Interviewer: The target is PhnG, a phosphonate C-P lyase system protein from Alicyclobacillus.

Target sequence: MDTRQRTKILSEISLRELQPWMVQVKRMADIQVIKPPQMGLVMMRAKESVEQEVFNAGEVLVSECAVMVDGQLGYGVITEKDLERVHALAVLDAIFHANNSKWEALQKELDAWLLEQEGQQDESWRRDFAKIQRSLVNFDLLEEVDND

Starting nanobody: QVQLVESGGGLVQAGDSLRLSCAASGRTPGNSDAGWFRQALGKEREFVAVIESRGGTPYYTDSVKGRFTISRDNAKNTVYLQMNSLKPEDTAVYYCARWGPEMDPGELYLYMSFYWGQGTQVTVSS

The two are predicted to dock like this:
């Protein structure tokens, strides 16, 4: 599982579901906060279809956090105000990128768990989308500036 | 696509100073954080210093605190590491990195983009 796939899955997981993993990490290492959980702005970038040039489409308000676990930097970012969850996401990001054999078993367990969560998210999304389609004729789901 | 080029490494004696530079080219995220990492022979890569895009307090690993200073010049898209009072244990390949969250409109999520330089050797003889 690559980093982008993990980030996509994790962005929809609740703090309650993340907490058991956080407890396990805290038993195995100290967590140093590098960038405290805080609100920030992220430039939304898009690709223009004619020249294939990337341009700035707007700013998005996010929660962000950076931590260090066993010398490994981890970073969390989400599009809502949830400082506790973004801290947990940063910690898990550090674990996924760790090159220390100490973390190999946890990484494998996390990967397997995330694949299960992806399956559940896909099923839930299909059900919710079907309800929305019955209730709304809707094109406002996307504000897209790149139509490739 | 970001290309990071480190420079300023070399062979020096204990107590000497060096200044590393990391120039970024290409499409850099405007709000990227930056840092220096190092890897000594036979060891894992470790963080050295981090500086936020928004001017927060830099962070340093304990073994370099007070001796190394990270800074950035956003107009030149360049990050620096001033290394003073160098010790033999500072010998390593030093890597510049930049990272930041990005959002593609069609993907409905944020992801982290990470970019690394190729590294520059710093060797400190006793």
């Amino acid at each position: 599982m690559d980093t982008r796939q993990r980030t996509k899955i994790l962005s929809e997981i609740s703090l309650r579901e993340l907490q058991p993993w956080m407890v396990q990490v805290k038993r195995m290492a100290d967590i140093q906060v590098i960038k405290p959980p805080q609100m920030g702005l992220v430039m939304m970038r898009a690709k223009e279809s004619v020249e294939q040039e990337v341009f700035n489409a707007g700013e998005v308000l996010v929660s962000e956090c950076a931590v260090m676990v066993d010398g490994q930097l981890g970073y969390g970012v989400i599009t809502e105000k949830d400082l506790e969850r973004v801290h947990a996401l940063a910690v898990l990001d550090a674990i996924f990128h760790a090159n220390n054999s100490k973390w190999e078993a946890l990484q494998k367990e996390l990967d397997a768990w995330l694949l299960e969560q992806e399956g559940q998210q896909d099923e839930s999304w299909r059900r919710d989308f079907a309800k929305i389609q019955r209730s709304l004729v809707n094109f406002d789901l996307l504000e897209e500036v790149d139509n490739d | 696509q970001v290309q990071l080029v480190e420079s300023g490494g070399g062979l020096v004696q204990a107590g000497d100073s060096l200044r590393l530079s990391c120039a970024a080219s290409g499409r850099t995220p405007g709000n990227s954080d930056a840092g220096w990492f190092r890897q000594a022979l036979g060891k894992e890569r470790e963080f050295v210093a981090v500086i936020e895009s928004r001017g927060g307090t830099p962070y340093y690993t304990d073994s370099v605190k007070g001796r190394f200073t990270i800074s950035r010049d956003n107009a030149k898209n360049t990050v620096y590491l001033q290394m003073n009072s160098l010790k033999p244990e500072d010998t390593a390949v030093y890597y510049c990195a930049r990272w930041g969250p990005e959002m593609d409109p069609g993907e409905l999520y944020l992801y982290m983009s990470f970019y690394w330089g190729q590294g520059t050797q710093v060797t400190v003889s006793s």

Designer: All structures and binding effects here are computed estimates that only experiments could confirm.

Interviewer: Say we engineer D33→S/P101→S into the binder. D33 forms a salt bridge with target K35, and P101 rests on target V42, Y75 and V77. Gain, loss, or no real change?

Designer: No real change is predicted, so the starting design remains the incumbent. S101 loses Y75. S33 hydrogen-bonds to K35, and binder E52 takes up the salt bridge, perhaps compensating.

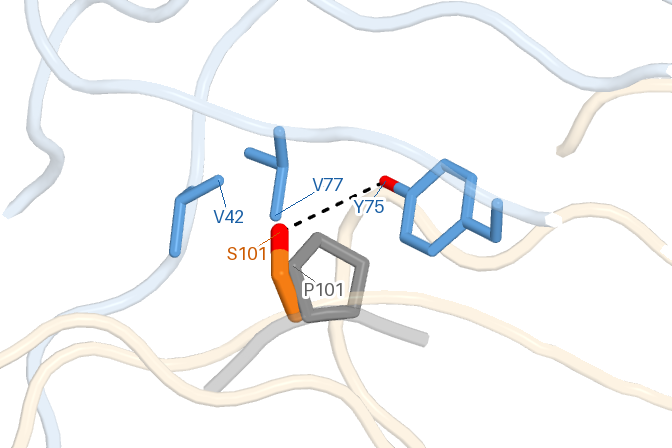
P101→S beside target V42, Y75 and V77, with the old side chain gray, the new orange and target residues blue. In every panel, a dashed line is a polar contact in that particular model; the description keeps to bonds found in a majority of the models.

Interviewer: In CDR3, M103 grazes target M44 and its surroundings, while M112 lies against target Y75. Would M103→I/M112→R be worth keeping?

Designer: Yes, predicted binding improves, and this becomes the incumbent. In a shifted pose, I103 settles against M44. R112 keeps Y75, adding a salt bridge to target D93 and a hydrogen bond to target H97. Arginine's long stem and charged tip plausibly suit this mixed patch, though either substitution could be responsible.

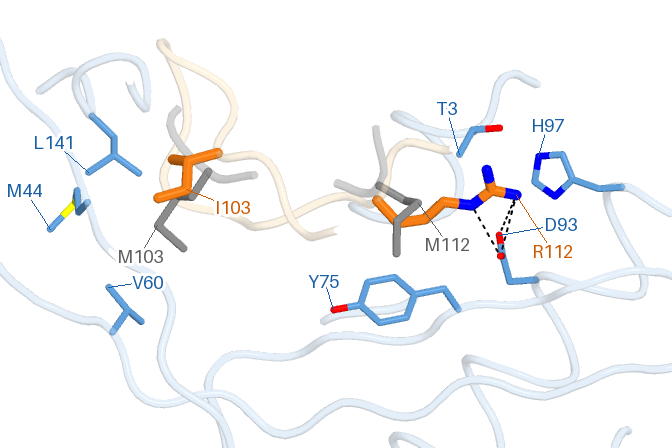
M103→I/M112→R with target M44, Y75, D93 and H97.

Interviewer: Binder G30 has no lasting contact, and E52 pairs with target K35. What's the effect of G30→F/E52→A?

Designer: Neutral, by prediction, so neither is kept. Neither new residue engages the target, suggesting that the E52 salt bridge is dispensable.

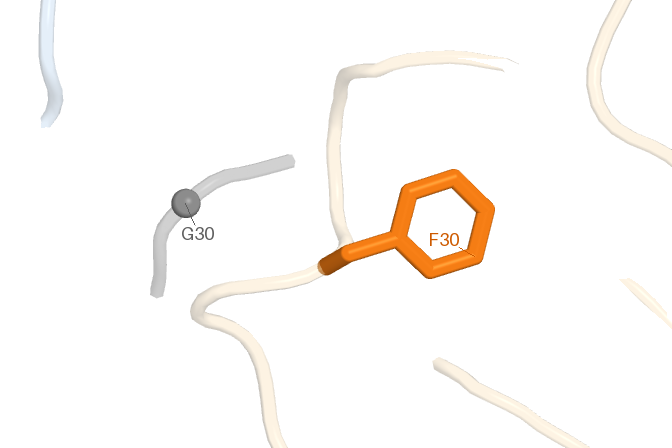
G30→F, with the old binder overlaid on the new pose and no target residue near enough to draw.

Interviewer: Binder N31 touches target V42 and hydrogen-bonds to the backbone of target M43; Y109 leans on target K8. Would you expect N31→I/Y109→Q to destabilise the complex?

Designer: No, modelled stability stays about the same, and the incumbent stands. I31 disengages and Q109 only brushes K8, so neither old contact seems essential.

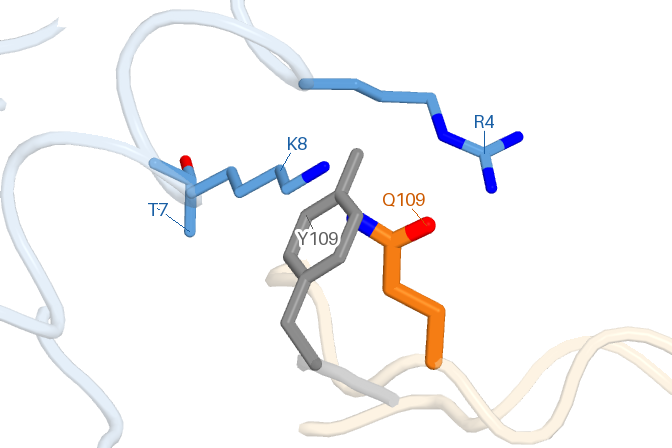
Y109→Q near target R4, T7 and K8.

Interviewer: Say we introduce R54→Y/Y109→R, where R54 pairs with target E59 and Y109 meets target K8. Gain, loss, or neither?

Designer: Neither is predicted, and we keep the incumbent. The pose moves and Y54 loses contact. R109 retains K8, hydrogen-bonds to target S11 and pairs with target E12, so one salt bridge may offset another.

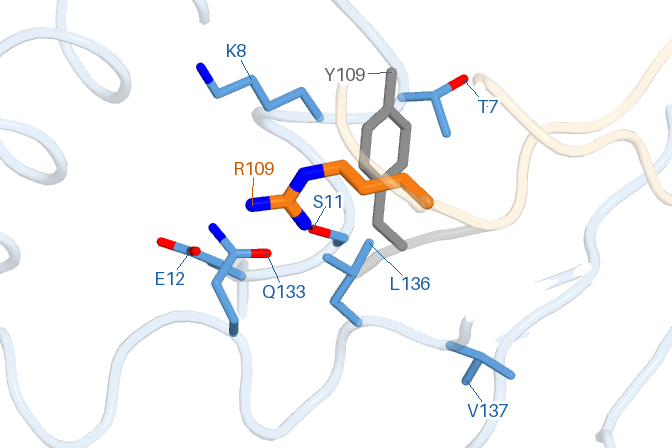
Y109→R with target K8, S11 and E12.

Interviewer: Would Y109→Q alone, at that same contact with target K8, be worth adopting?

Designer: Not especially; computed binding barely changes, so tyrosine stays. Glutamine still reaches K8 in a shifted pose, suggesting that this helix doesn't require an aromatic partner.

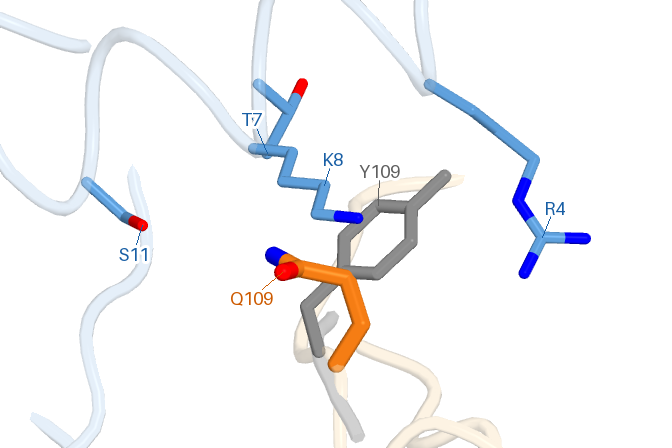
Y109→Q beside target T7, K8 and S11.

Interviewer: Binder Y59 touches target K35 and P36 and hydrogen-bonds to target Q38, while Y109 sits on target K8. What's the effect of Y59→F/Y109→R?

Designer: Neutral in the predictions, leaving the incumbent in place. Lacking the hydroxyl, F59 loses Q38 and lies against target I34. R109 keeps K8 and hydrogen-bonds to target S11, possibly an even trade.

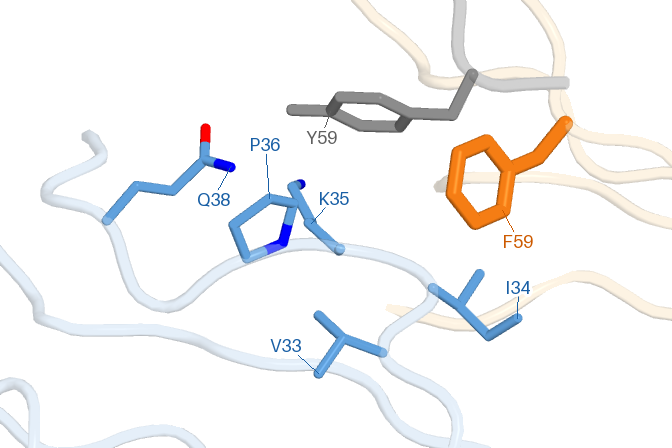
Y59→F with target I34, K35, P36 and Q38.

Interviewer: Binder E52 pairs with target K35, and L110 contacts target V62, V77, I78 and T79. Would E52→D/L110→F destabilise the complex?

Designer: No, it is predicted to be stabilised, and both substitutions carry forward. D52 hardly reaches K35, while F110 gives up I78 and adds target V42, M44 and V60. The larger ring probably covers this hydrophobic surface more fully, although its effect isn't isolated.

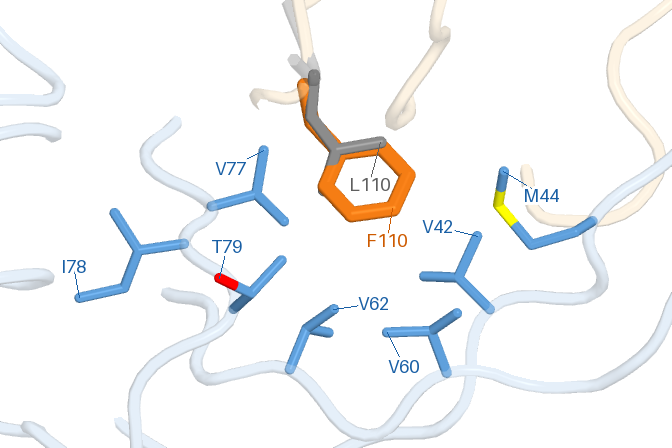
L110→F among target V42, M44, V60, V62 and V77.

Interviewer: Say we make P101→L, where proline meets target V42, Y75 and V77. Gain, loss, or no real change?

Designer: A predicted loss, so proline stays. Leucine touches the same residues, so contacts don't explain it. Its bulk may fit this part of the loop poorly.

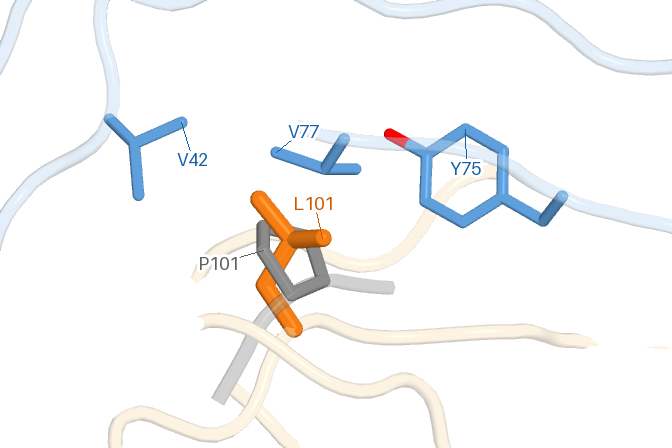
P101→L against target V42, Y75 and V77.

Interviewer: With P101 on that same patch and D52 just grazing target K35, would D52→T/P101→T be worth keeping?

Designer: No, predicted binding declines sharply. T52 meets K35, T101 loses target Y75, the pose shifts, and binder N31 leaves target V42 and M43. Serine at 101 also loses Y75 without evident cost, so threonine's branching may be the trouble, though T52 could contribute.

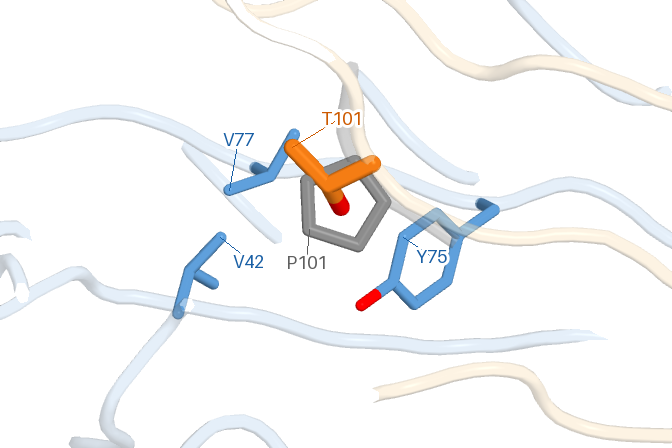
P101→T against target V42, Y75 and V77.

Interviewer: Binder F110 covers the hydrophobic patch, and R112 engages target Y75, D93 and H97. What's the effect of F110→L/R112→L?

Designer: Strongly negative, as computed, so the incumbent holds. L110 loses target V42, M44 and V60, and L112 keeps only Y75. The pose shifts and binder N31 detaches. Reduced coverage and the missing D93 pairing probably outweigh new salt bridges elsewhere.

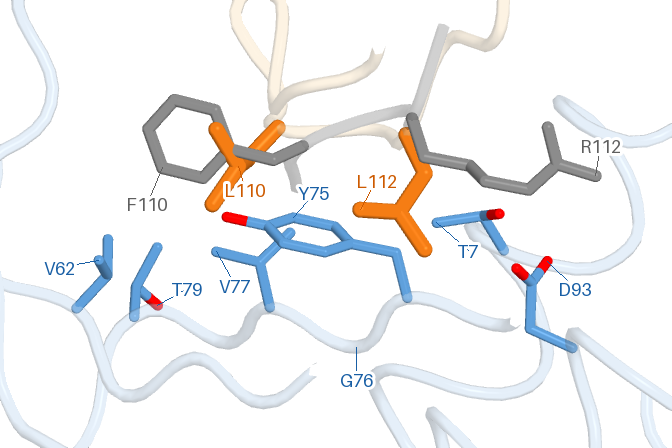
F110→L/R112→L with target V62, Y75, V77 and D93.

Interviewer: Binder R54 touches target L41 and pairs with target E59, while F110 spans its patch. Would you expect R54→S/F110→L to destabilise the complex?

Designer: Yes, that is the prediction, and neither is kept. S54 has no steady partner, L110 covers less, and binder N31 lets go again. Since losing arginine is tolerated in the R54→Y round, I suspect the missing ring.

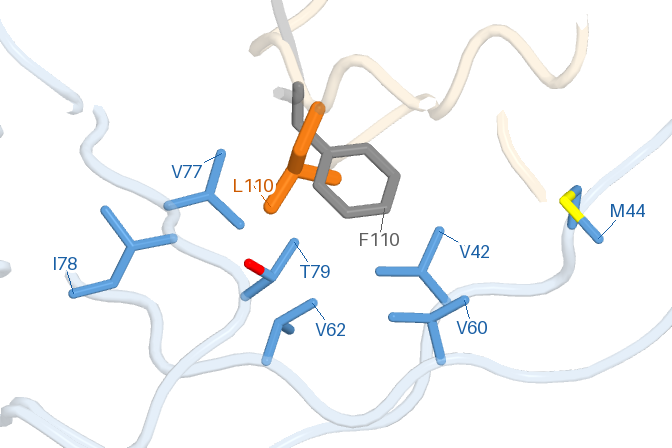
F110→L among target V42, M44, V60, V62 and V77.

Interviewer: Say we engineer G100→P/Y111→F. G100 skims target Y75, and Y111 rests on target R4 and T7. Gain, loss, or no real change?

Designer: A computed loss, so both are dropped. P100 makes no lasting contact, F111 trades T7 for target T3, and binder N31 detaches. Proline may restrict the loop, or the tyrosine hydroxyl may matter; this round can't separate them.

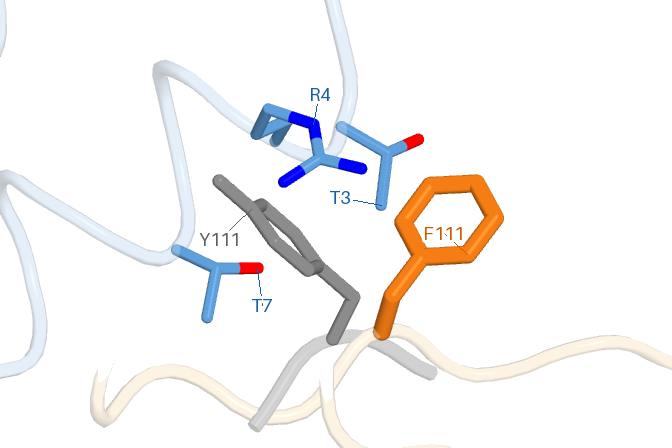
Y111→F beside target T3, R4 and T7.

Interviewer: Binder Y109 now lies along target T7, K8 and S11, with F110 on the hydrophobic patch. Would Y109→S/F110→L be worth adopting?

Designer: No, modelled binding declines. The pose moves, S109 and binder N31 disengage, and L110 again loses target V42, M44 and V60. Binder I103 picks up V42 and V60, apparently without making up for it.

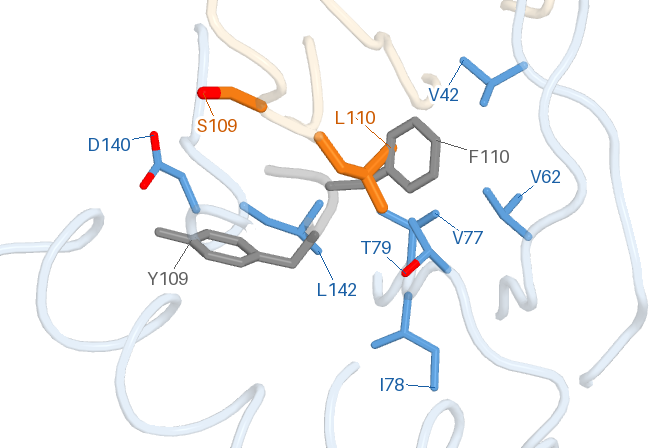
Y109→S/F110→L with target V42, V62, V77 and T79.

Interviewer: Binder Y59 lies across target I34, K35 and P36, and R112 holds target Y75, D93 and H97. What does Y59→R/R112→Y do?

Designer: Little, by prediction, so the incumbent remains. R59 hydrogen-bonds to the target backbone at V33 and I34. Y112 hydrogen-bonds to D93 and the Y75 backbone. Such bonds may replace the salt bridge, unless R59 is masking a cost.

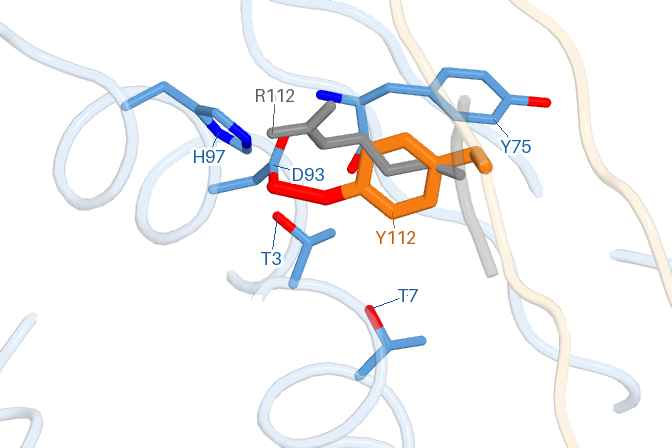
R112→Y with target T3, Y75, D93 and H97.

Interviewer: Binder D104 forms a salt bridge with target R4. Would D104→E destabilise the complex?

Designer: No, the modelled complex is stabilised, making this the incumbent. E104 keeps the bridge, while binder R112 exchanges its hydrogen bond to target H97 for bonds to target T7 and the backbone of target Y75. The extra methylene may let the loop settle while still reaching R4.

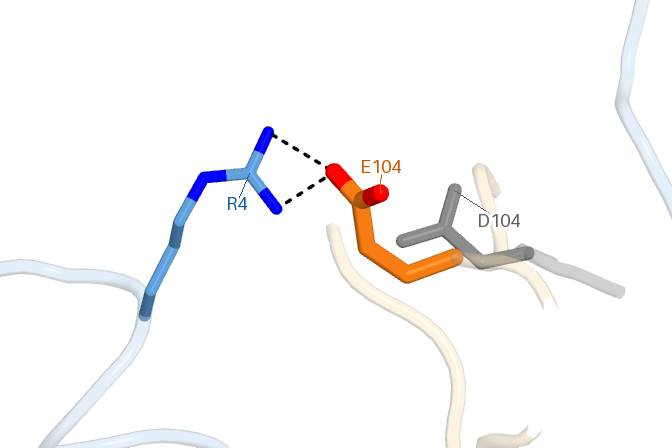
D104→E beside target R4.

Interviewer: Say we make T28→N/E104→D, where T28 has no steady contact and E104 pairs with target R4. Gain, loss, or neither?

Designer: A predicted loss, so neither stays. N28 finds no partner and D104 keeps R4, but binder R112 reverts to its earlier hydrogen bonding. That supports the idea that reach matters at 104.

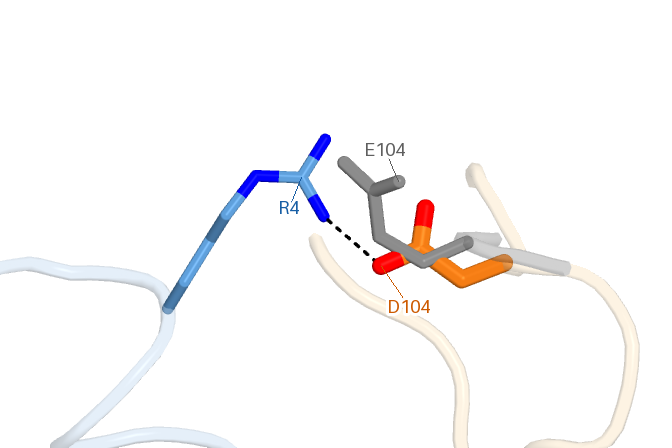
E104→D beside target R4.

Interviewer: Binder I103 touches target M44, and F114 sits on target L73, Y75 and H97. Would I103→L/F114→W be worth keeping?

Designer: No, computed binding declines. L103 keeps M44 and W114 adds target G74, but binder F110 loses M44. Either change of shape might disturb the neighbouring packing.

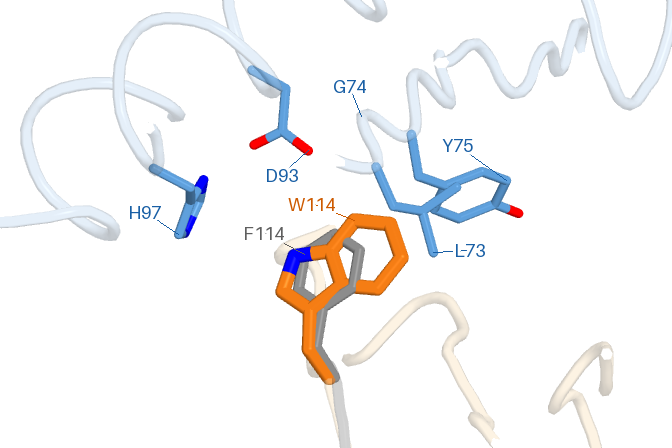
F114→W with target L73, G74, Y75 and H97.

Interviewer: Which design comes out best overall?

Designer: The one carrying E52→D/M103→I/D104→E/L110→F/M112→R. Its predicted binding is far better than the starting design's, and its interface is modelled with confidence.

Final sequence: QVQLVESGGGLVQAGDSLRLSCAASGRTPGNSDAGWFRQALGKEREFVAVIDSRGGTPYYTDSVKGRFTISRDNAKNTVYLQMNSLKPEDTAVYYCARWGPEIEPGELYFYRSFYWGQGTQVTVSS

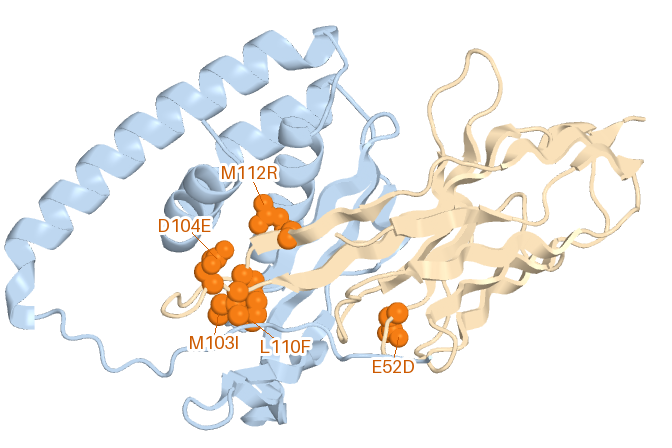
The whole final complex, with the target pale blue, the binder pale orange and side chains that differ from the start as orange spheres.

Interviewer: What does this target want from a binder?

Designer: The predictions favor a CDR3 that covers the hydrophobic strands and makes polar contacts with the adjoining helices. That means phenylalanine at 110 over target V42, M44, V62 and V77, with compact proline at 101 and isoleucine at 103. Binder W99 and F114 cover target L73 and Y75.

At 112 they favor a long side chain that can bond to target D93, such as arginine or possibly tyrosine. At 104, glutamate is preferred to aspartate opposite target R4. Binder D33 and D52 pair with target K35, but those positions appear more forgiving, as do 54, 59 and 109.

The predictions argue against leucine at 101. With less certainty, because the substitutions come in pairs, they also disfavor threonine there, leucine at 110 or 112, G100→P/Y111→F and I103→L/F114→W.